Side-chain replacements in a nanobody against a bacterial plasmid stabilization system protein

The target is a bacterial plasmid stabilization system protein.

Target sequence: MNVEVLDEARLDIAEGVAFYDHQSDGAGDYFFERIFDDIDALKDTAGIHETHFGFHRKIASRHPYLIYYRIIGTGVEVVAVLDGRGRPSDIEVVLRRR

Starting nanobody, numbered sequentially along the chain: EVKLVESGGGLVQPGGSLRLSCAASGFDIWFYSMGWYRQTPGKQRDLVADINYRGKTNYGDSVKGRFTISRDNTKNTVYLQMNSLKPEDTAVYYCARAKGPLSGNYAYWGQGTQVTVSS

A model of the two together, with the target as the first chain:
Amino acid sequence: MNVEVLDEARLDIAEGVAFYDHQSDGAGDYFFERIFDDIDALKDTAGIHETHFGFHRKIASRHPYLIYYRIIGTGVEVVAVLDGRGRPSDIEVVLRRR
Amino acid sequence: EVKLVESGGGLVQPGGSLRLSCAASGFDIWFYSMGWYRQTPGKQRDLVADINYRGKTNYGDSVKGRFTISRDNTKNTVYLQMNSLKPEDTAVYYCARAKGPLSGNYAYWGQGTQVTVSS
Repeated sequence: MNVEVLDEARLDIAEGVAFYDHQSDGAGDYFFERIFDDIDALKDTAGIHETHFGFHRKIASRHPYLIYYRIIGTGVEVVAVLDGRGRPSDIEVVLRRR
Repeated sequence: EVKLVESGGGLVQPGGSLRLSCAASGFDIWFYSMGWYRQTPGKQRDLVADINYRGKTNYGDSVKGRFTISRDNTKNTVYLQMNSLKPEDTAVYYCARAKGPLSGNYAYWGQGTQVTVSS
């Protein structure tokens, strides 16, 4: 399957990178690389994850982040990459706009 | 299939300028470190410039201040602006993609475009 990352999800990832940059040197790069690996794996694993708020939800392998995606035709669209430590209702509000 | 297609090479006089383009397909350049290398016959490919996922750039010492790498994620294209060209810049220029978002470990290459700087 081809994987597309929507602009809003790219902004989510960039915000995560900035957050981890503030934590320590190299943490933002580590975050991006691990999120990249998780998203790339969707080429082979899309559809196996349970749905939440109408989207499949993959839990990031190394960070407390949630990757929300949908399958459209023959492709995968990553719609959000969100901090999973927030309130579920805030996540639902974000996803409705996506 | 990962594909990189260079264009914009040619013959130019010393002091002139050229802009190289690398059109990428089969992947999204946003996720990767992208680079330009150059090669003269009988020598290894040398790094000219690269740009990582954050837009951080590195340049070879001989081109600093004269060359500028940039990327346009909406066109899936990487550029190399070459100013103040010298005969020593004559080479085949290759676009390259790294295995991941950070600089280093360039594993995918275009066909190359010839740049010739001669009076």

All structures and outcomes here are computed, and none has been checked by experiment.

The first trial is P to M at position 101, in the binder's CDR3, where the proline rests against target F32, E33 and F36. Relative to the running best, here the starting nanobody, this makes the predicted interaction much weaker. Methionine reaches the same residues, but binder Y32 loses contact with target F36. Proline's rigid ring may hold the loop in a shape that a flexible side chain cannot maintain.

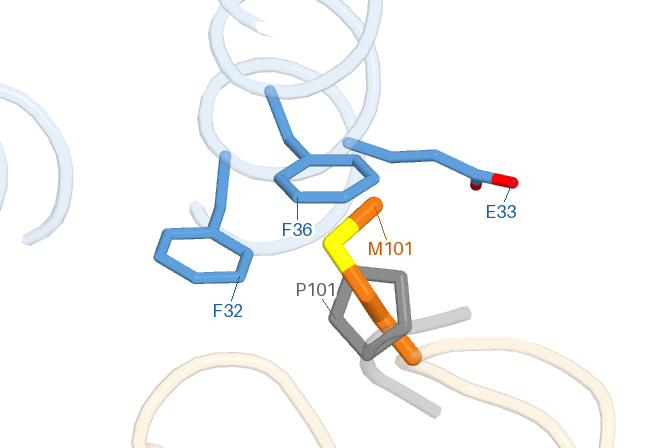
P to M at position 101 beside target F32, E33 and F36, with the old side chain gray, the new one orange and target residues blue. Throughout, dashed lines are the polar contacts of just the one model drawn; only those that persist from model to model count as bonds in the text.

Next is G to R at position 100, a CDR3 glycine with no consistent target contact. For this variant, the predicted affinity improves, and it becomes the running best. The arginine forms salt bridges with target E33 and D37, though it also sits near the positive target R34. Binder Y53 stops leaning on target D29, and binder P101 on target E33. The gain could come from charge pairing or from replacing a very flexible residue.

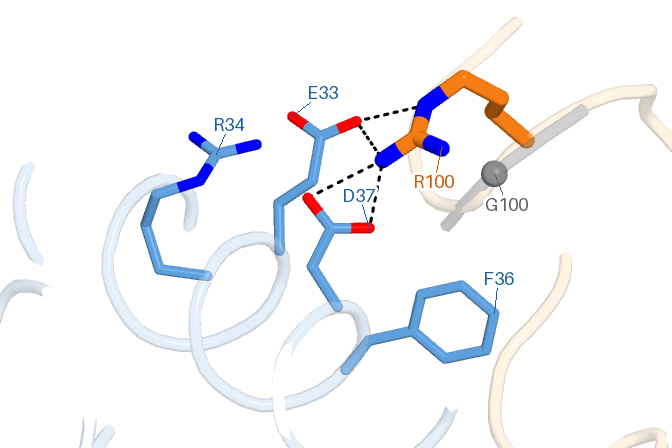
G to R at position 100, with target E33, R34, F36 and D37.

In CDR1, F to E at position 31 replaces a ring nestled among target V5, I13, F32 and F36. If this replacement is applied, binding is expected to go down sharply. Glutamate touches only target F36, and the salt bridge from binder D28 to target R10 disappears, while binder W30 picks up target V5. Placing a charge in such a hydrophobic patch is probably costly.

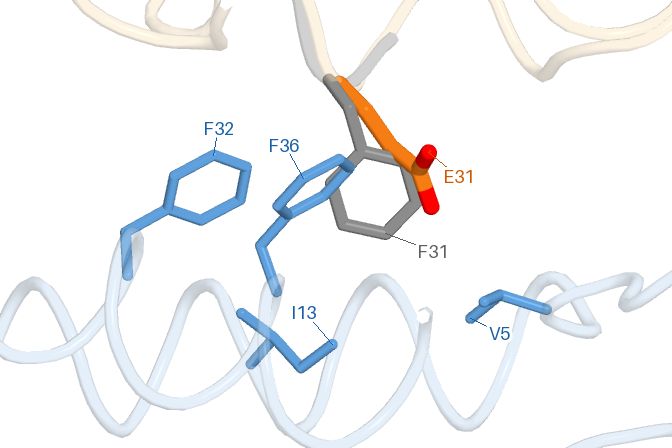
F to E at position 31, with target V5, I13, F32 and F36.

F to I at position 31 exchanges the same ring, in the same patch, for a branched aliphatic side chain. Relative to the running best, this makes the nanobody a poorer predicted binder. Isoleucine keeps only target F36, binder D28 loses its salt bridge, and binder W30 trades target I13 for V5. Hydrophobicity seems to soften the loss compared with glutamate, but isoleucine lacks the ring's reach.

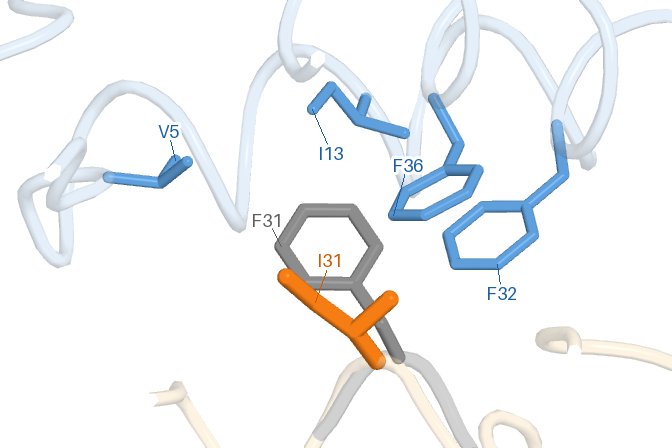
F to I at position 31, with target V5, I13, F32 and F36.

R to S at position 100 replaces the arginine that pairs with target E33 and D37. The modelled interaction is neither clearly stronger nor weaker, so the running best keeps arginine. Serine makes no lasting target contact, and binder P101 loses target F32. Since serine does about as well without salt bridges, the earlier gain may owe more to removing glycine than to adding charge. Repulsion from target R34 may also offset the arginine's attraction to the acids.

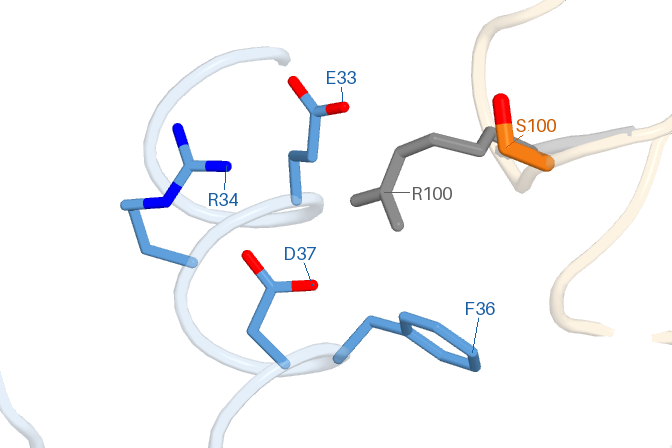
R to S at position 100, with target E33, R34, F36 and D37.

W to R at position 30 changes a CDR1 tryptophan that lies against target R10, I13 and F32. For this variant, the computed affinity declines. The arginine gains a salt bridge with target D7 and still touches target R10, while binder Y53 settles back against target D29. However, position 30 no longer reaches target I13 or F32, and its charge sits beside that of target R10, which together probably outweigh the new bridge.

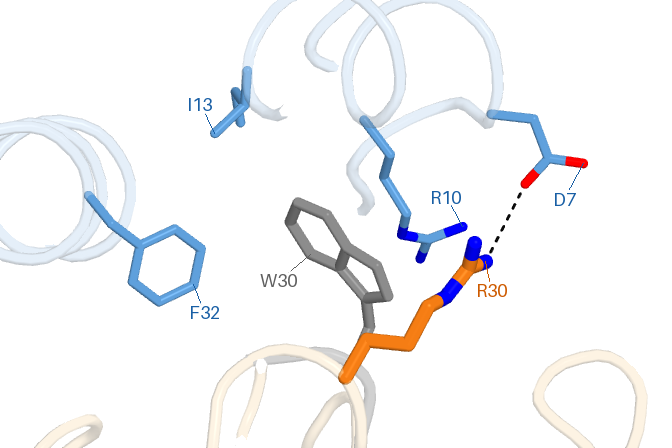
W to R at position 30, with target D7, R10, I13 and F32.

In CDR2, Y to V at position 53 replaces a tyrosine that hydrogen bonds to target D29 and leans on target F32. With this replacement, predicted binding goes down steeply. Valine still touches target F32 but makes no hydrogen bond, and binder F31 loses target I13. Binder R100 gains contact with target F36, and binder L102 a backbone hydrogen bond to target E33. These apparently cannot make up for what the larger tyrosine supplied.

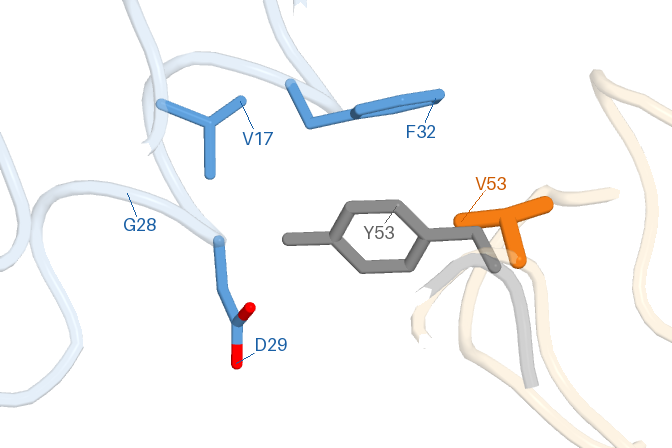
Y to V at position 53, with target V17, G28, D29 and F32.

Y to L at position 53 puts a longer aliphatic side chain where the tyrosine meets target D29 and F32. Relative to the running best, the nanobody is predicted to be a far poorer binder. The complex is modelled too uncertainly to read any contacts from it. Taken with valine, the result suggests that hydrophobic character alone is not enough here.

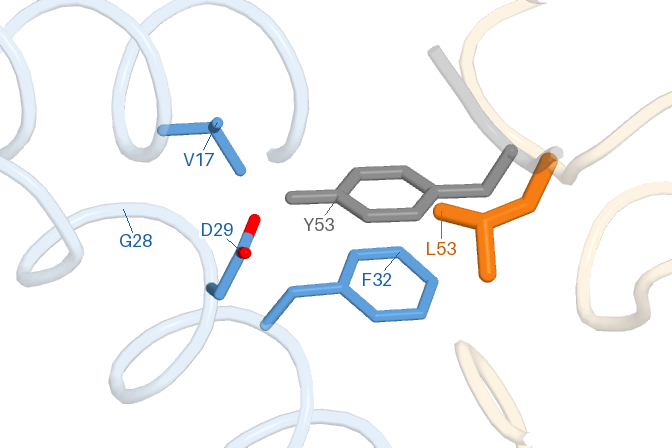
Y to L at position 53, with target V17, G28, D29 and F32.

Y to R at position 32 changes the CDR1 tyrosine that touches target F36. This makes the modelled interaction weaker than that of the running best. The arginine keeps the contact, and binder R100 now meets target F36 as well, so the contacts do not explain the loss. One possibility is that tyrosine's ring fits this aromatic neighbor better than a flexible, charged chain does.

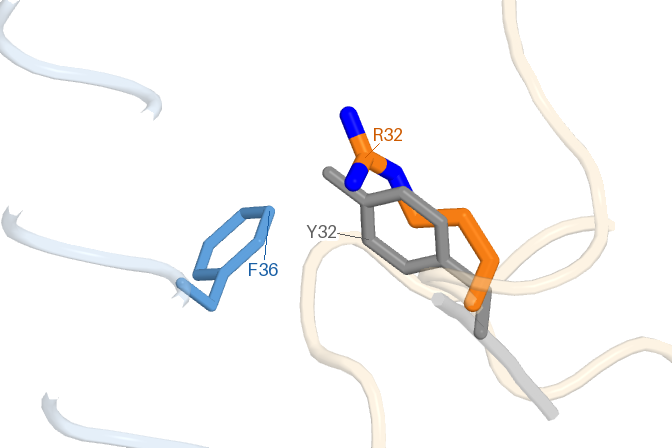
Y to R at position 32, with target F36.

F to T at position 31 puts a small polar residue where the phenylalanine contacts target V5, I13, F32 and F36. For this variant, the predicted affinity declines greatly. Of those partners only F36 remains, and again binder D28 loses its salt bridge while binder W30 gains target V5. Threonine is probably both too short and too polar for the patch.

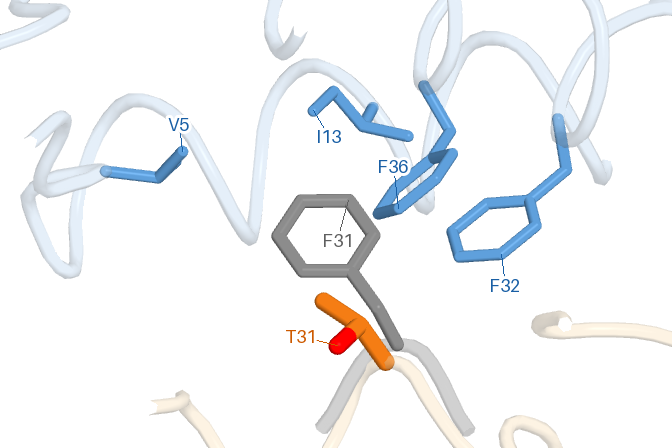
F to T at position 31, with target V5, I13, F32 and F36.

W to M at position 30 swaps the indole lying on target R10, I13 and F32 for a flexible, uncharged chain. If this replacement is applied, binding is expected to stay about flat, and the running best is unchanged. Methionine touches only target R10, while binder framework residue N73 gains a backbone hydrogen bond to that same arginine. The bond may compensate for the lost packing. It also suggests that arginine's trouble at position 30 was partly its charge, since both variants give up target I13 and F32.

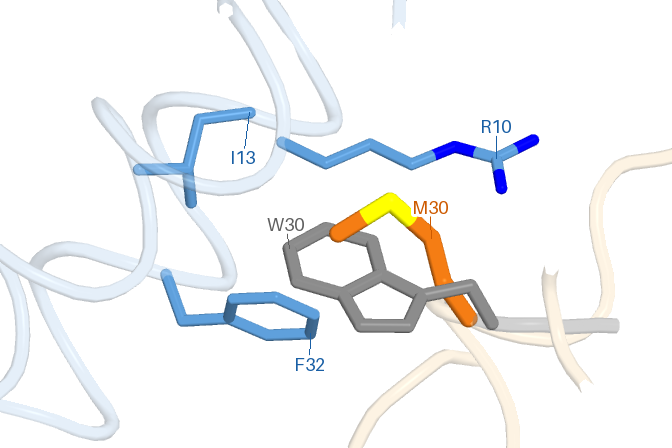
W to M at position 30, with target R10, I13 and F32.

G to R at position 104 changes a CDR3 glycine that has no regular partner on the target. This makes the nanobody a better predicted binder, and the replacement joins R100 in the running best. The arginine has no regular partner either, so the contacts offer no explanation. A less flexible loop or long-range attraction to the acidic target is plausible, but neither is demonstrated.

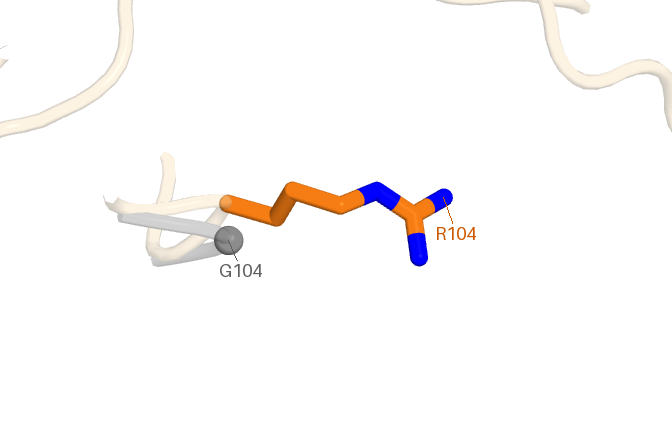
G to R at position 104, with no target residue close enough to draw.

R to N at position 54 replaces the CDR2 arginine that forms salt bridges with target D21 and D29. Relative to the running best, the computed interaction is much weaker. Asparagine has no stable contact with the target. Being shorter and neutral, it presumably can neither reach these aspartates nor balance their charge.

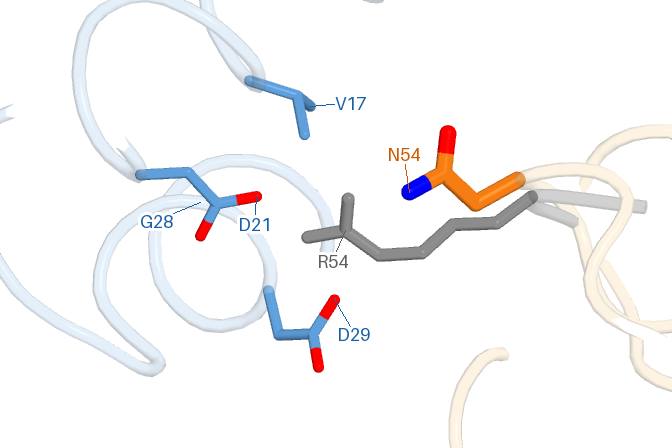
R to N at position 54, with target V17, D21, G28 and D29.

Y to F at position 53 removes the hydroxyl from a tyrosine that, in the running best, hydrogen bonds to target D29 and lies against target V17 and F32. For this variant, the predicted affinity holds roughly steady, and tyrosine stays. Phenylalanine keeps the ring contacts without the hydrogen bond, and binder L102 gains target F32. Set beside valine and leucine, this points to the aromatic ring as the important feature, with the hydroxyl largely dispensable.

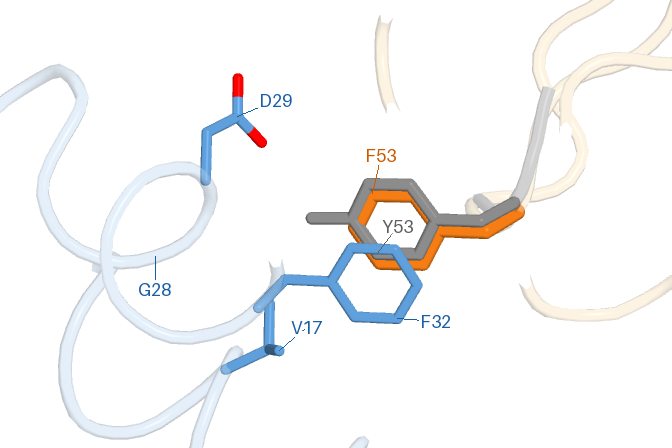
Y to F at position 53, with target V17, G28, D29 and F32.

W to F at position 30 puts a smaller aromatic where the tryptophan meets target R10, I13 and F32. With this replacement, modelled binding goes up, and F30 is carried into the running best. Phenylalanine touches the same residues, so the contacts alone do not account for the gain. Its compact ring may sit more comfortably than the indole while covering surface that methionine and arginine miss.

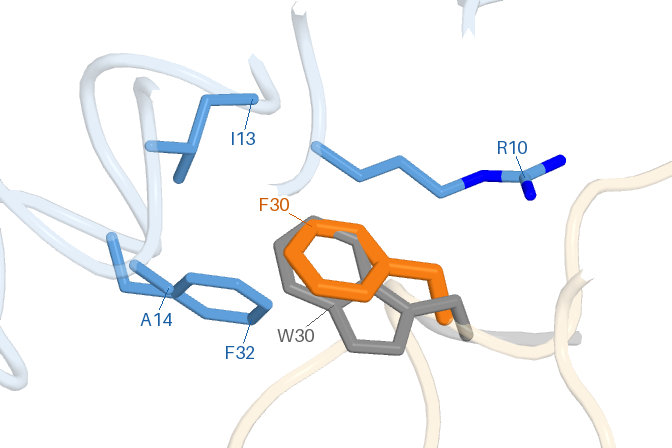
W to F at position 30, with target R10, I13, A14 and F32.

F to Y at position 31 adds a hydroxyl to the ring surrounded by target V5, I13, F32 and F36. Relative to the running best, this makes the nanobody a much poorer predicted binder. Tyrosine loses target I13 and keeps the others, a small change for so large a drop. The likely cause is a polar group with too little room, or no hydrogen bond partner, in a hydrophobic site.

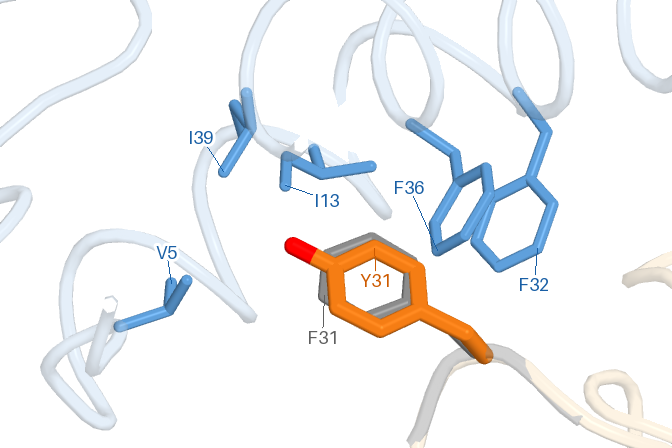
F to Y at position 31, with target V5, I13, F32, F36 and I39.

Y to W at position 32 enlarges the binder ring that rests on target F36. The predicted interaction becomes weaker, so the running best keeps tyrosine. Tryptophan still touches target F36, but binder P101 loses target F32. The bulkier ring may nudge CDR3 aside, and together with the arginine result this suggests that shape matters more here than simply making contact.

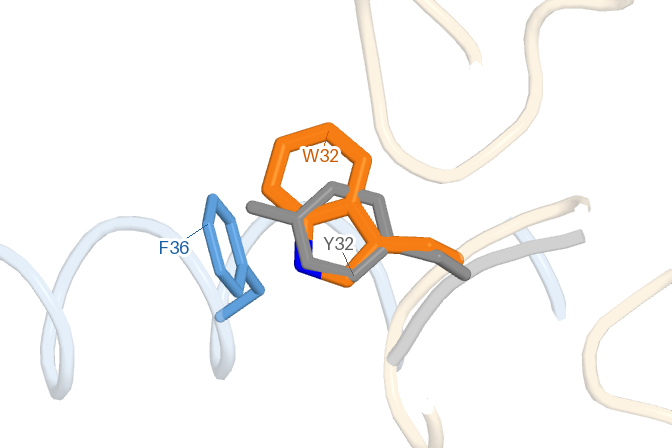
Y to W at position 32, with target F36.

The best design of the series carries W to F at position 30, G to R at position 100 and G to R at position 104. It is predicted to bind far better than the starting nanobody, and its interface is modelled with confidence.

Final sequence: EVKLVESGGGLVQPGGSLRLSCAASGFDIFFYSMGWYRQTPGKQRDLVADINYRGKTNYGDSVKGRFTISRDNTKNTVYLQMNSLKPEDTAVYYCARAKRPLSRNYAYWGQGTQVTVSS

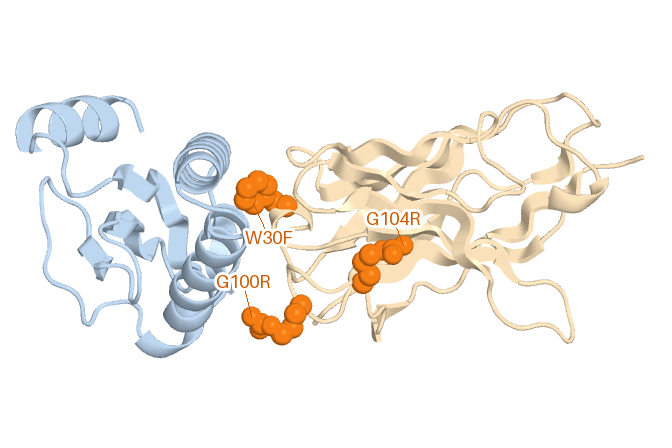
The whole final complex, with the target pale blue, the binder pale orange and the side chains that differ from the start as orange spheres.

The predictions favor a binder that covers the target's hydrophobic patch with well-fitted rings. Binder position 31 is especially demanding: it needs phenylalanine against target V5, I13, F32 and F36, and smaller, charged or hydroxyl-bearing replacements all fare worse. Position 30 does best with phenylalanine, tolerates tryptophan or methionine, and disfavors arginine beside target R10. Position 53 calls for tyrosine or phenylalanine against target V17 and F32. Tyrosine at 32 and proline at 101, both on target F36, beat the alternatives tried.

Around that patch, the predictions favor keeping binder R54 paired with target D21 and D29. Binder D28, N73, T74 and L102 also touch the target in the final model, but they are never varied, so their importance is unknown. In CDR3, arginine is preferred to glycine at 100 and 104, although serine does about as well at 100 and neither gain can be firmly tied to a contact. The main things to avoid are polarity or lost bulk at 31, aliphatic side chains at 53, and giving up the arginine at 54 or the proline at 101.